Engineer: The target is a DUF4399 domain-containing protein from Nitrospinota, possibly just one domain of it: MEPKVTITEPANKAKIFSPVKVCMEVGGITVEPAKKGVNPGKGHHHILFSSLPVDLSQPIGKAEIHMGGGSACQTFELDPSRHVIIALFADGKHIPIKPIVTDRVMITVK

The starting binder is a nanobody: EVQLVESGGGVVQPGGSLRLSCVASRIPISLFSMAWYRQTPGNQRDWLATITVLDYISYADSVKGRFTVSRDNAKNTVYLQMNSLRPEDTALYYCRDSNHGYWGQGTLVTVSS

The predicted pose of the binder on its target:
């Protein structure tokens, strides 16, 4: 099975109120805490509200959302606007798995 | 942690203009969605405007056409240009980091003859 991440919540194009719960599911890969190190086919979720990193060979920036404990969901107090939410899967050193494992949705927070 | 400091508040007559600034520290604002809120005594904070990291901009109906949000990533600063001010715009104005939930301490705007 090809590695995959899917944003299961919120739905793409959703028009919703804050707080926004963001949840992801994986296929062909396994979620584990970052402290377990770099293990083939394993890693943890990151959430970006910006764009994908230009250089995928580098660790995801520290200011981005790192779900390093291995959680699949996180809740955000987002202000009213259109928001792009990007899921990006990376190894224990926060380097994106290749080929890239990502998903994105666009929502409107009312 | 991010620290946000608002400035530019003051006393202005109705119909006047003010420009508020919100300077962020420690982390570049190019990575944050930022918002402006205001609060009057005894009330909850009211959302006014959002500028996302991708420059999507939204305004509350009460300020649309009069207020303009912008940012300067090089100065790590978000601005709120307030035109055609009215007495009901009198409030404590806050900026907020949407992604991390941090608030500034606020800057007071008084619109009075």
């Amino acid at each position: 099975m090809e590695p995959k991440v899917t944003i299961t919540e919120p739905a793409n194009k959703a028009k919703i109120f804050s707080p926004v719960k963001v949840c992801m599911e994986v296929g062909g890969i396994t979620v584990e805490p970052a402290k377990k190190g770099v293990n083939p086919g394993k890693g943890h979720h990151h959430i970006l509200f910006s764009s994908l990193p230009v250089d995928l060979s580098q660790p995801i920036g520290k200011a981005e959302i790192h779900m390093g404990g291995g959680s699949a969901c996180q809740t955000f107090e987002l202000d009213p606007s259109r928001h792009v939410i990007i899921a990006l899967f990376a190894d224990g050193k926060h380097i994106p798995i290749k080929p890239i494992v990502t998903d994105r949705v666009m929502i409107t927070v009312k | 942690e991010v620290q946000l400091v608002e400035s530019g508040g003051g006393v202005v007559q109705p119909g006047g203009s003010l420009r508020l600034s919100c300077v962020a520290s420690r982390i570049p604002i190019s990575l944050f969605s930022m918002a402006w809120y205001r609060q009057t005594p005894g009330n909850q904070r009211d959302w006014l405007a959002t500028i996302t990291v991708l420059d999507y901009i939204s305004y509350a109906d009460s300020v649309k056409g009069r207020f303009t949000v912008s940012r300067d990533n090089a100065k790590n600063t978000v601005y709120l240009q307030m035109n055609s001010l009215r007495p009901e715009d009198t409030a404590l104005y806050y900026c907020r980091d949407s992604n991390h939930g941090y608030w500034g301490q606020g800057t007071l705007v008084t619109v009075s003859s």

Where do they meet?

Analyst: On a patch of target strands and loops. Target D79 is surrounded by binder A35, Y37, T50, R96 and S98. The nanobody's CDR2 loop lies against target F49, S50, S81, R82 and V84, and CDR1 reaches target A63. Numbering is sequential along each chain, not by an antibody scheme. All structures and binding effects here are computed, and none has been tested experimentally.

Engineer: Each mutant builds on the incumbent, the best design so far. What does Y56W do to the starting nanobody?

Analyst: Predicted affinity is about unchanged. In CDR2, tyrosine rests against target R82, while tryptophan also reaches H83, V84 and M106, and binder L31 picks up target E64. The extra contact brings no clear benefit, so Y56 stays.

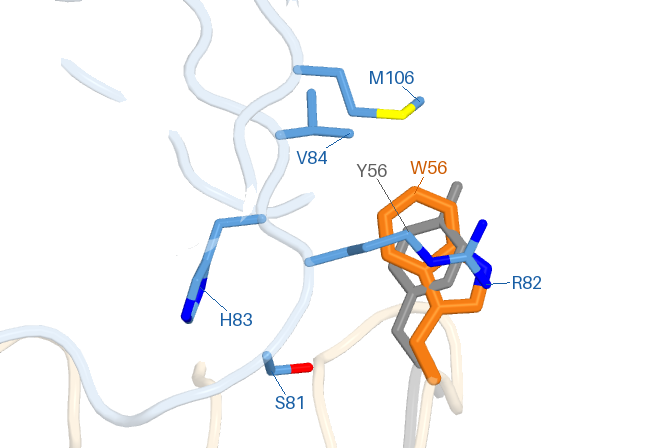
Y56W beside target R82, H83, V84 and M106, with the old side chain gray, the new one orange and target residues blue. Only one of the repeated predictions is pictured each time, with dashes for its possible hydrogen bonds; the text counts only contacts that most of the models share.

Engineer: What about Y56R/R96H/S98T?

Analyst: Predicted affinity decreases sharply, and no reliable binding arrangement emerges. In CDR3, R96 normally forms a salt bridge with target D79 and a hydrogen bond to the E77 backbone, while S98 hydrogen-bonds to D79. The shorter, mostly neutral histidine and branched threonine could upset that network, and Y56R puts a positive charge by target R82. Any of the three could be responsible.

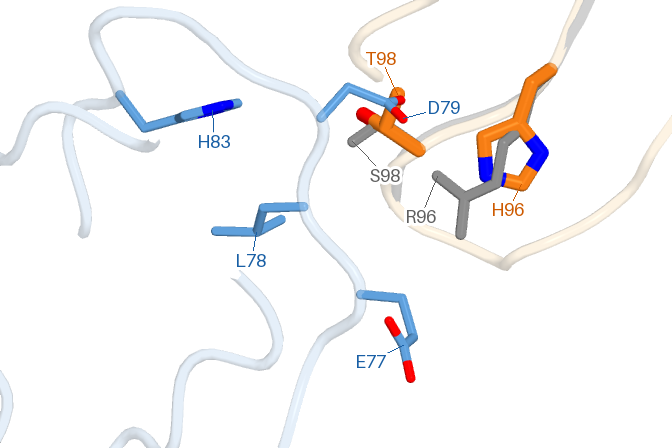
R96H and S98T overlaid on the incumbent's pose, near target E77, L78, D79 and H83.

Engineer: And V53I/R96T/N99W?

Analyst: This mutant shows a large decrease in predicted affinity, with its placement uncertain. Threonine cannot replace R96's salt bridge to target D79. The other swaps add bulk where V53 meets target F49 and S50 and where N99 meets F49, so crowding is another possible cause.

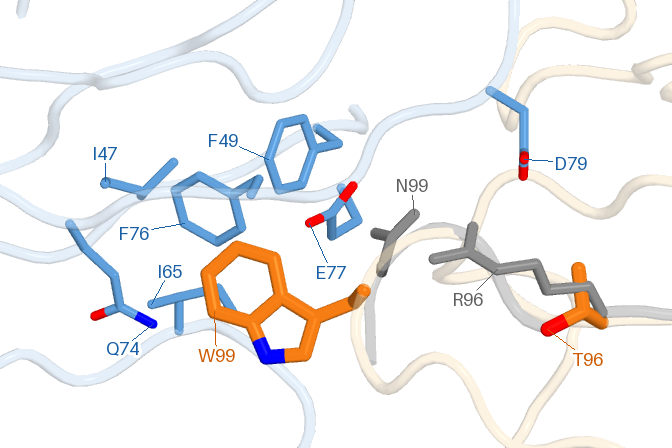
R96T and N99W overlaid on the incumbent's pose, near target F49, I65, F76, E77 and D79.

Engineer: How does S58I fare?

Analyst: Predicted affinity decreases steeply. This CDR2 serine touches and hydrogen-bonds to target S81. Isoleucine lacks the hydroxyl and needs more room, which may be why it yields no dependable complex.

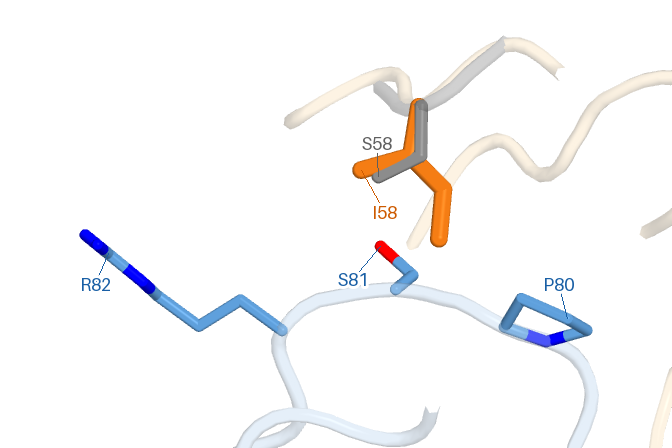
S58I overlaid on the incumbent's pose, beside target P80, S81 and R82.

Engineer: What happens with T50R?

Analyst: There is a large decrease in predicted affinity. Binder T50, in CDR2, fits against target D79 and S81 and hydrogen-bonds to the P80 backbone. Arginine might complement D79's charge, but it is probably too long for this spot, and the nanobody finds no convincing fit.

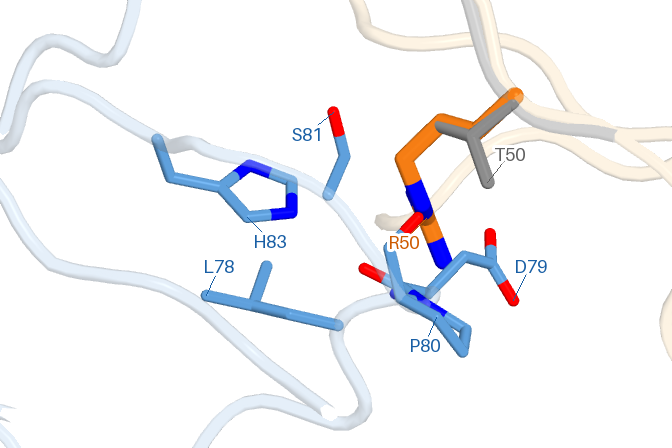
T50R overlaid on the incumbent's pose, among target D79, P80, S81 and H83.

Engineer: And T52D?

Analyst: Predicted affinity decreases greatly, leaving the binding geometry unclear. T52 in CDR2 only grazes target S81, R82 and H83, so lost contacts hardly explain it. Perhaps the carboxylate is poorly solvated here or disturbs the loop.

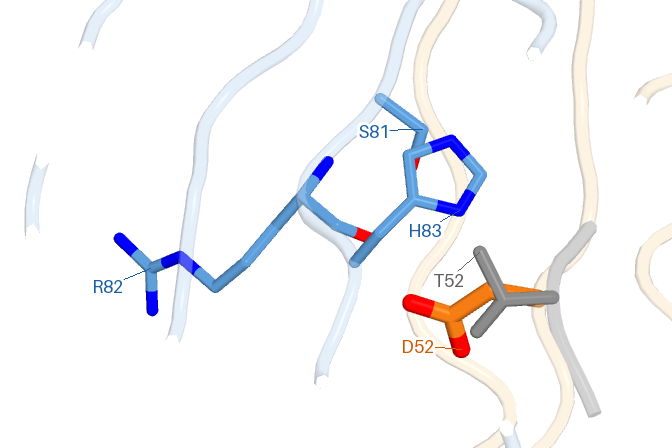
T52D overlaid on the incumbent's pose, near target S81, R82 and H83.

Engineer: What does I27W do?

Analyst: Predicted affinity increases substantially, making this mutant the incumbent. Both side chains at this CDR1 position lean on target A63, but with tryptophan present, binder L31 joins in. The broad ring plausibly covers that target loop better and helps seat CDR1.

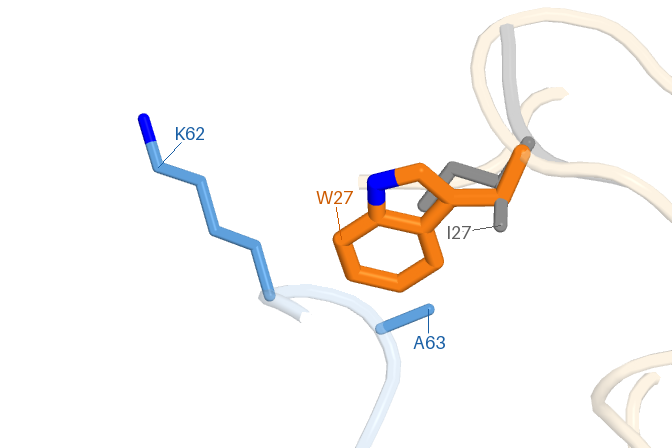
I27W beside target K62 and A63.

Engineer: With W27 in place, what about Y56F/S58A/S98N?

Analyst: Predicted affinity decreases heavily, and the model settles on no clear orientation. Each swap removes a hydroxyl: from Y56 by target R82, S58 by target S81, and S98 by target D79. Disrupting S98's hydrogen bonds is a plausible cause, but this mutant cannot separate the three.

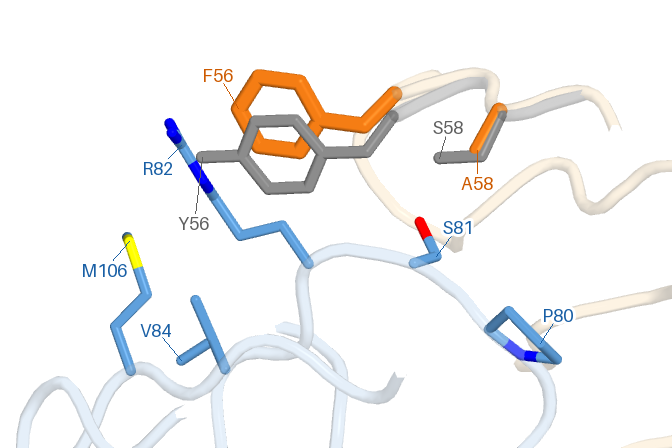
Y56F and S58A overlaid on the incumbent's pose, near target S81, R82, V84 and M106.

Engineer: And W27V?

Analyst: Predicted affinity decreases, so W27 stays. Valine only brushes target A63, and binder L31 loses its contact there. With tryptophan ahead of both isoleucine and valine, this position seems to reward a larger surface.

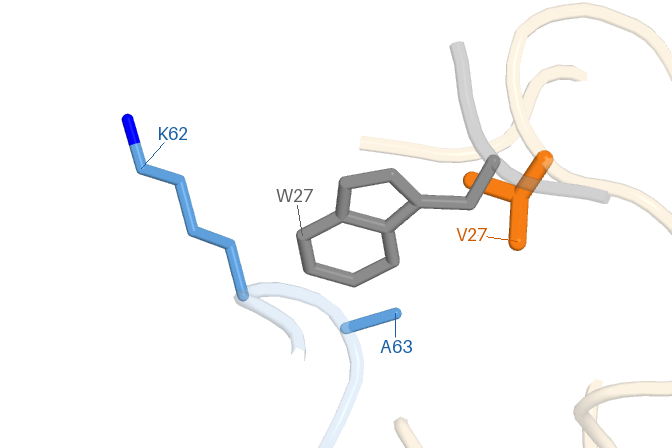
W27V beside target K62 and A63.

Engineer: How about A35H?

Analyst: The decrease in predicted affinity is large, with no trustworthy docking. This CDR1 alanine sits directly against target D79. A histidine ring likely takes up space that the aspartate and its polar partners need.

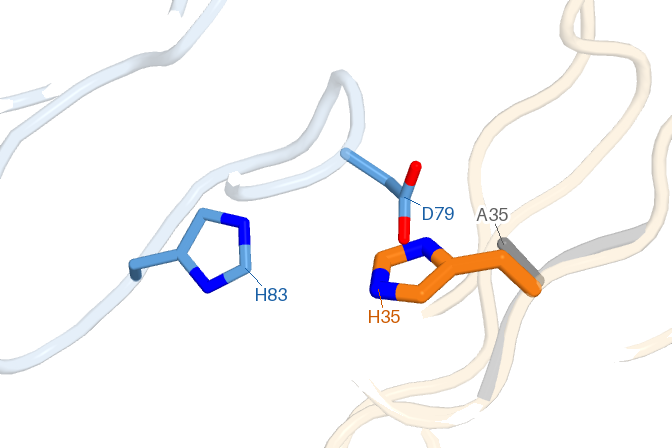
A35H overlaid on the incumbent's pose, beside target D79 and H83.

Engineer: What comes of T50N?

Analyst: Predicted affinity decreases drastically, and the fit becomes uncertain. Asparagine can hydrogen-bond, but its amide may not reproduce threonine's bond to the target P80 backbone or its fit against D79 and S81. Together with T50R, this suggests that shape matters as well as polarity.

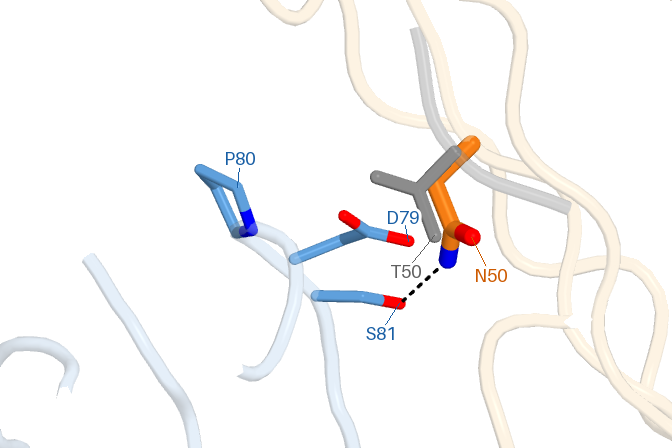
T50N beside target D79, P80 and S81.

Engineer: And N99V?

Analyst: Here predicted affinity increases, and the mutant becomes the incumbent. Asparagine at this CDR3 position touches only target F49, whereas valine contacts F49, I65 and F76. A nonpolar side chain suits that hydrophobic cluster, apparently enough to outweigh two losses: binder L54's contact with target S50, and binder S98's hydrogen bond to the D79 backbone.

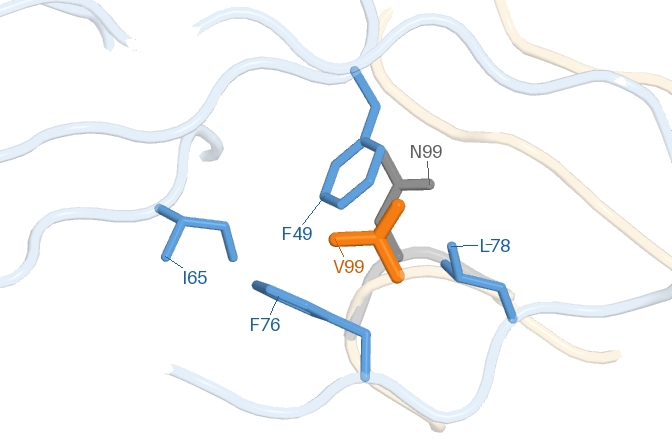
N99V among target F49, I65, F76 and L78.

Engineer: What does Y56F do alone?

Analyst: Predicted affinity holds roughly steady, so the incumbent keeps tyrosine. Phenylalanine retains target R82 and adds M106, and binder S98 regains its bond to the D79 backbone. The tyrosine hydroxyl looks dispensable, which points toward S58A, S98N or the combination as the trouble with Y56F/S58A/S98N.

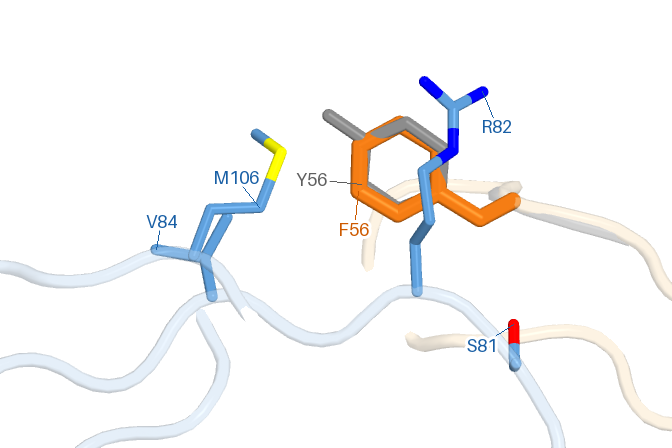
Y56F near target S81, R82, V84 and M106.

Engineer: What about F32L/S33I/L54F?

Analyst: An increase in predicted affinity carries all three swaps into the incumbent. In CDR1, position 32 gives up its contact with target A63, while position 33, previously without a lasting partner, now nestles against target F49 and H83. In CDR2, F54 keeps leucine's contact with target V84 and adds S50 and S51. Binder W47 also reaches target D79, and S98's backbone bond returns. More buried nonpolar surface is a reasonable explanation, though no single swap can take the credit.

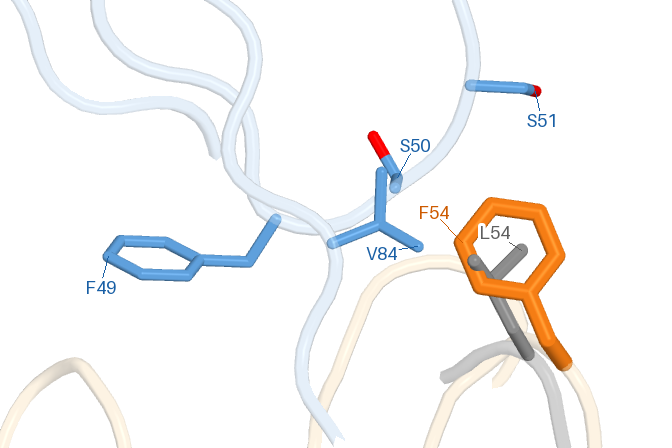
L54F beside target F49, S50, S51 and V84.

Engineer: And S58V?

Analyst: Predicted affinity decreases by a wide margin, with no reliable complex. Serine now simply rests against target S81, so a lost hydrogen bond is an incomplete explanation. Like isoleucine, valine branches close to the backbone and may crowd this spot.

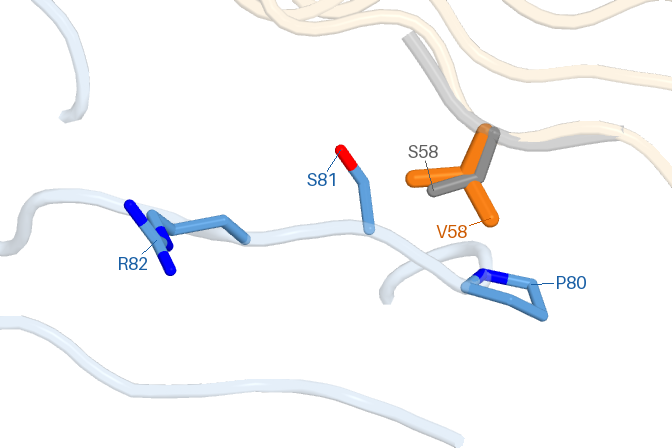
S58V overlaid on the incumbent's pose, beside target P80, S81 and R82.

Engineer: How does T50S/F54D/Y56K fare?

Analyst: A steep decrease in predicted affinity leaves its orientation unresolved. Binder position 50 loses a methyl group near target D79 and S81. Charges replace the F54 ring against target S50, S51 and V84 and the Y56 ring against R82 and M106. Lost packing and repulsion from R82 could both contribute, but their shares are unknown.

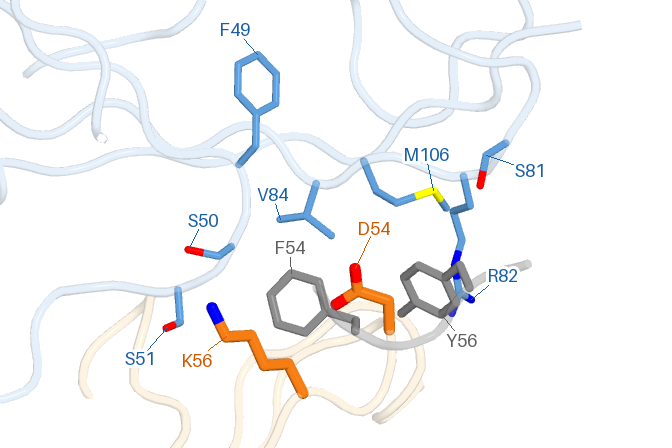
F54D and Y56K near target S50, S51, R82, V84 and M106.

Engineer: What about V99E?

Analyst: Predicted affinity decreases sharply, and no convincing arrangement remains. Glutamate would put a charge among target F49, I65 and F76, where valine fits. Stripping water from that charge is probably costly.

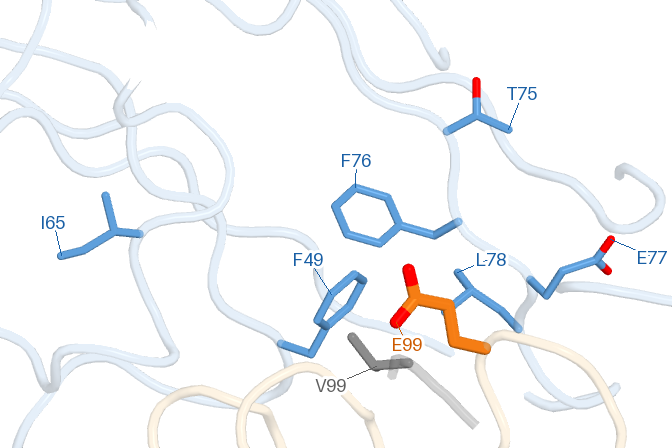
V99E near target F49, I65, F76 and E77.

Engineer: And I33F?

Analyst: The result is a large decrease in predicted affinity and an uncertain placement. Isoleucine fits against target F49 and H83. Phenylalanine is also hydrophobic, so its bigger, rigid ring is the likely problem.

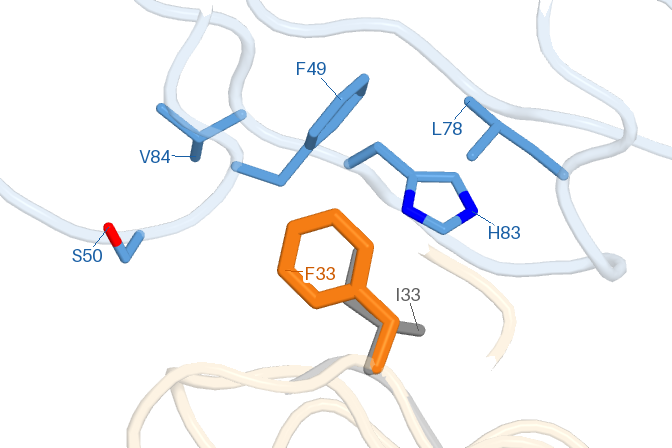
I33F overlaid on the incumbent's pose, among target F49, L78, H83 and V84.

Engineer: What does R96P do?

Analyst: Predicted affinity decreases greatly, without a dependable binding mode. Proline offers neither arginine's salt bridge to target D79 nor its hydrogen bond to the E77 backbone, and it may also distort the base of CDR3.

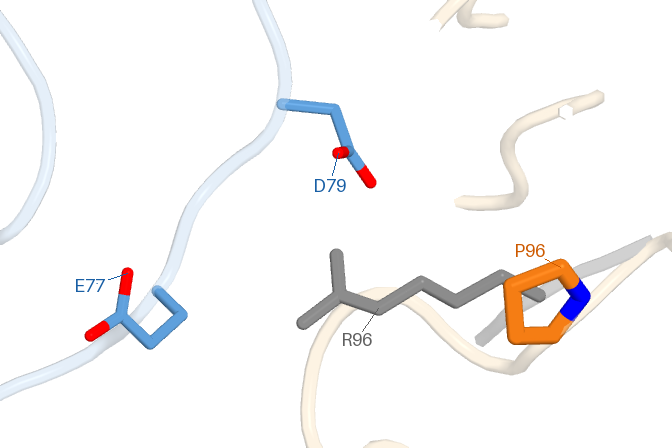
R96P overlaid on the incumbent's pose, beside target E77 and D79.

Engineer: Which design comes out best overall?

Analyst: The incumbent carrying I27W/F32L/S33I/L54F/N99V, with a confidently modeled interface and much higher predicted affinity than the start.

Its sequence is: EVQLVESGGGVVQPGGSLRLSCVASRWPISLLIMAWYRQTPGNQRDWLATITVFDYISYADSVKGRFTVSRDNAKNTVYLQMNSLRPEDTALYYCRDSVHGYWGQGTLVTVSS

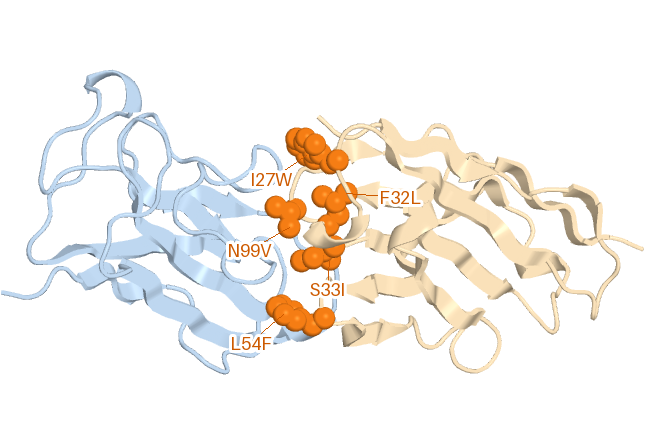
The whole final complex, with the target pale blue, the binder pale orange and side chains that differ from the start as orange spheres.

Engineer: So what does this target want from a binder?

Analyst: The predictions favor a close polar fit around target D79. Binder R96 supplies the salt bridge, Y37 and S98 supply hydrogen bonds, T50 bonds to the neighboring P80 backbone, and A35 leaves room. Beside target S81, they favor keeping the small S58.

Around that center, they favor nonpolar side chains sized to each spot: a broad W27 on target K62 and A63, and a compact V99 against F49, I65 and F76. I33 against target F49 and H83, and F54 against S50, S51 and V84, belong to the favored design too, though they arrive together with L32. At binder position 56, tyrosine, phenylalanine and tryptophan serve about equally.

The predictions argue against replacing R96 or T50, adding bulk at binder positions 35 or 58, putting phenylalanine at 33, shrinking W27, or placing an acidic side chain at 52 or 99.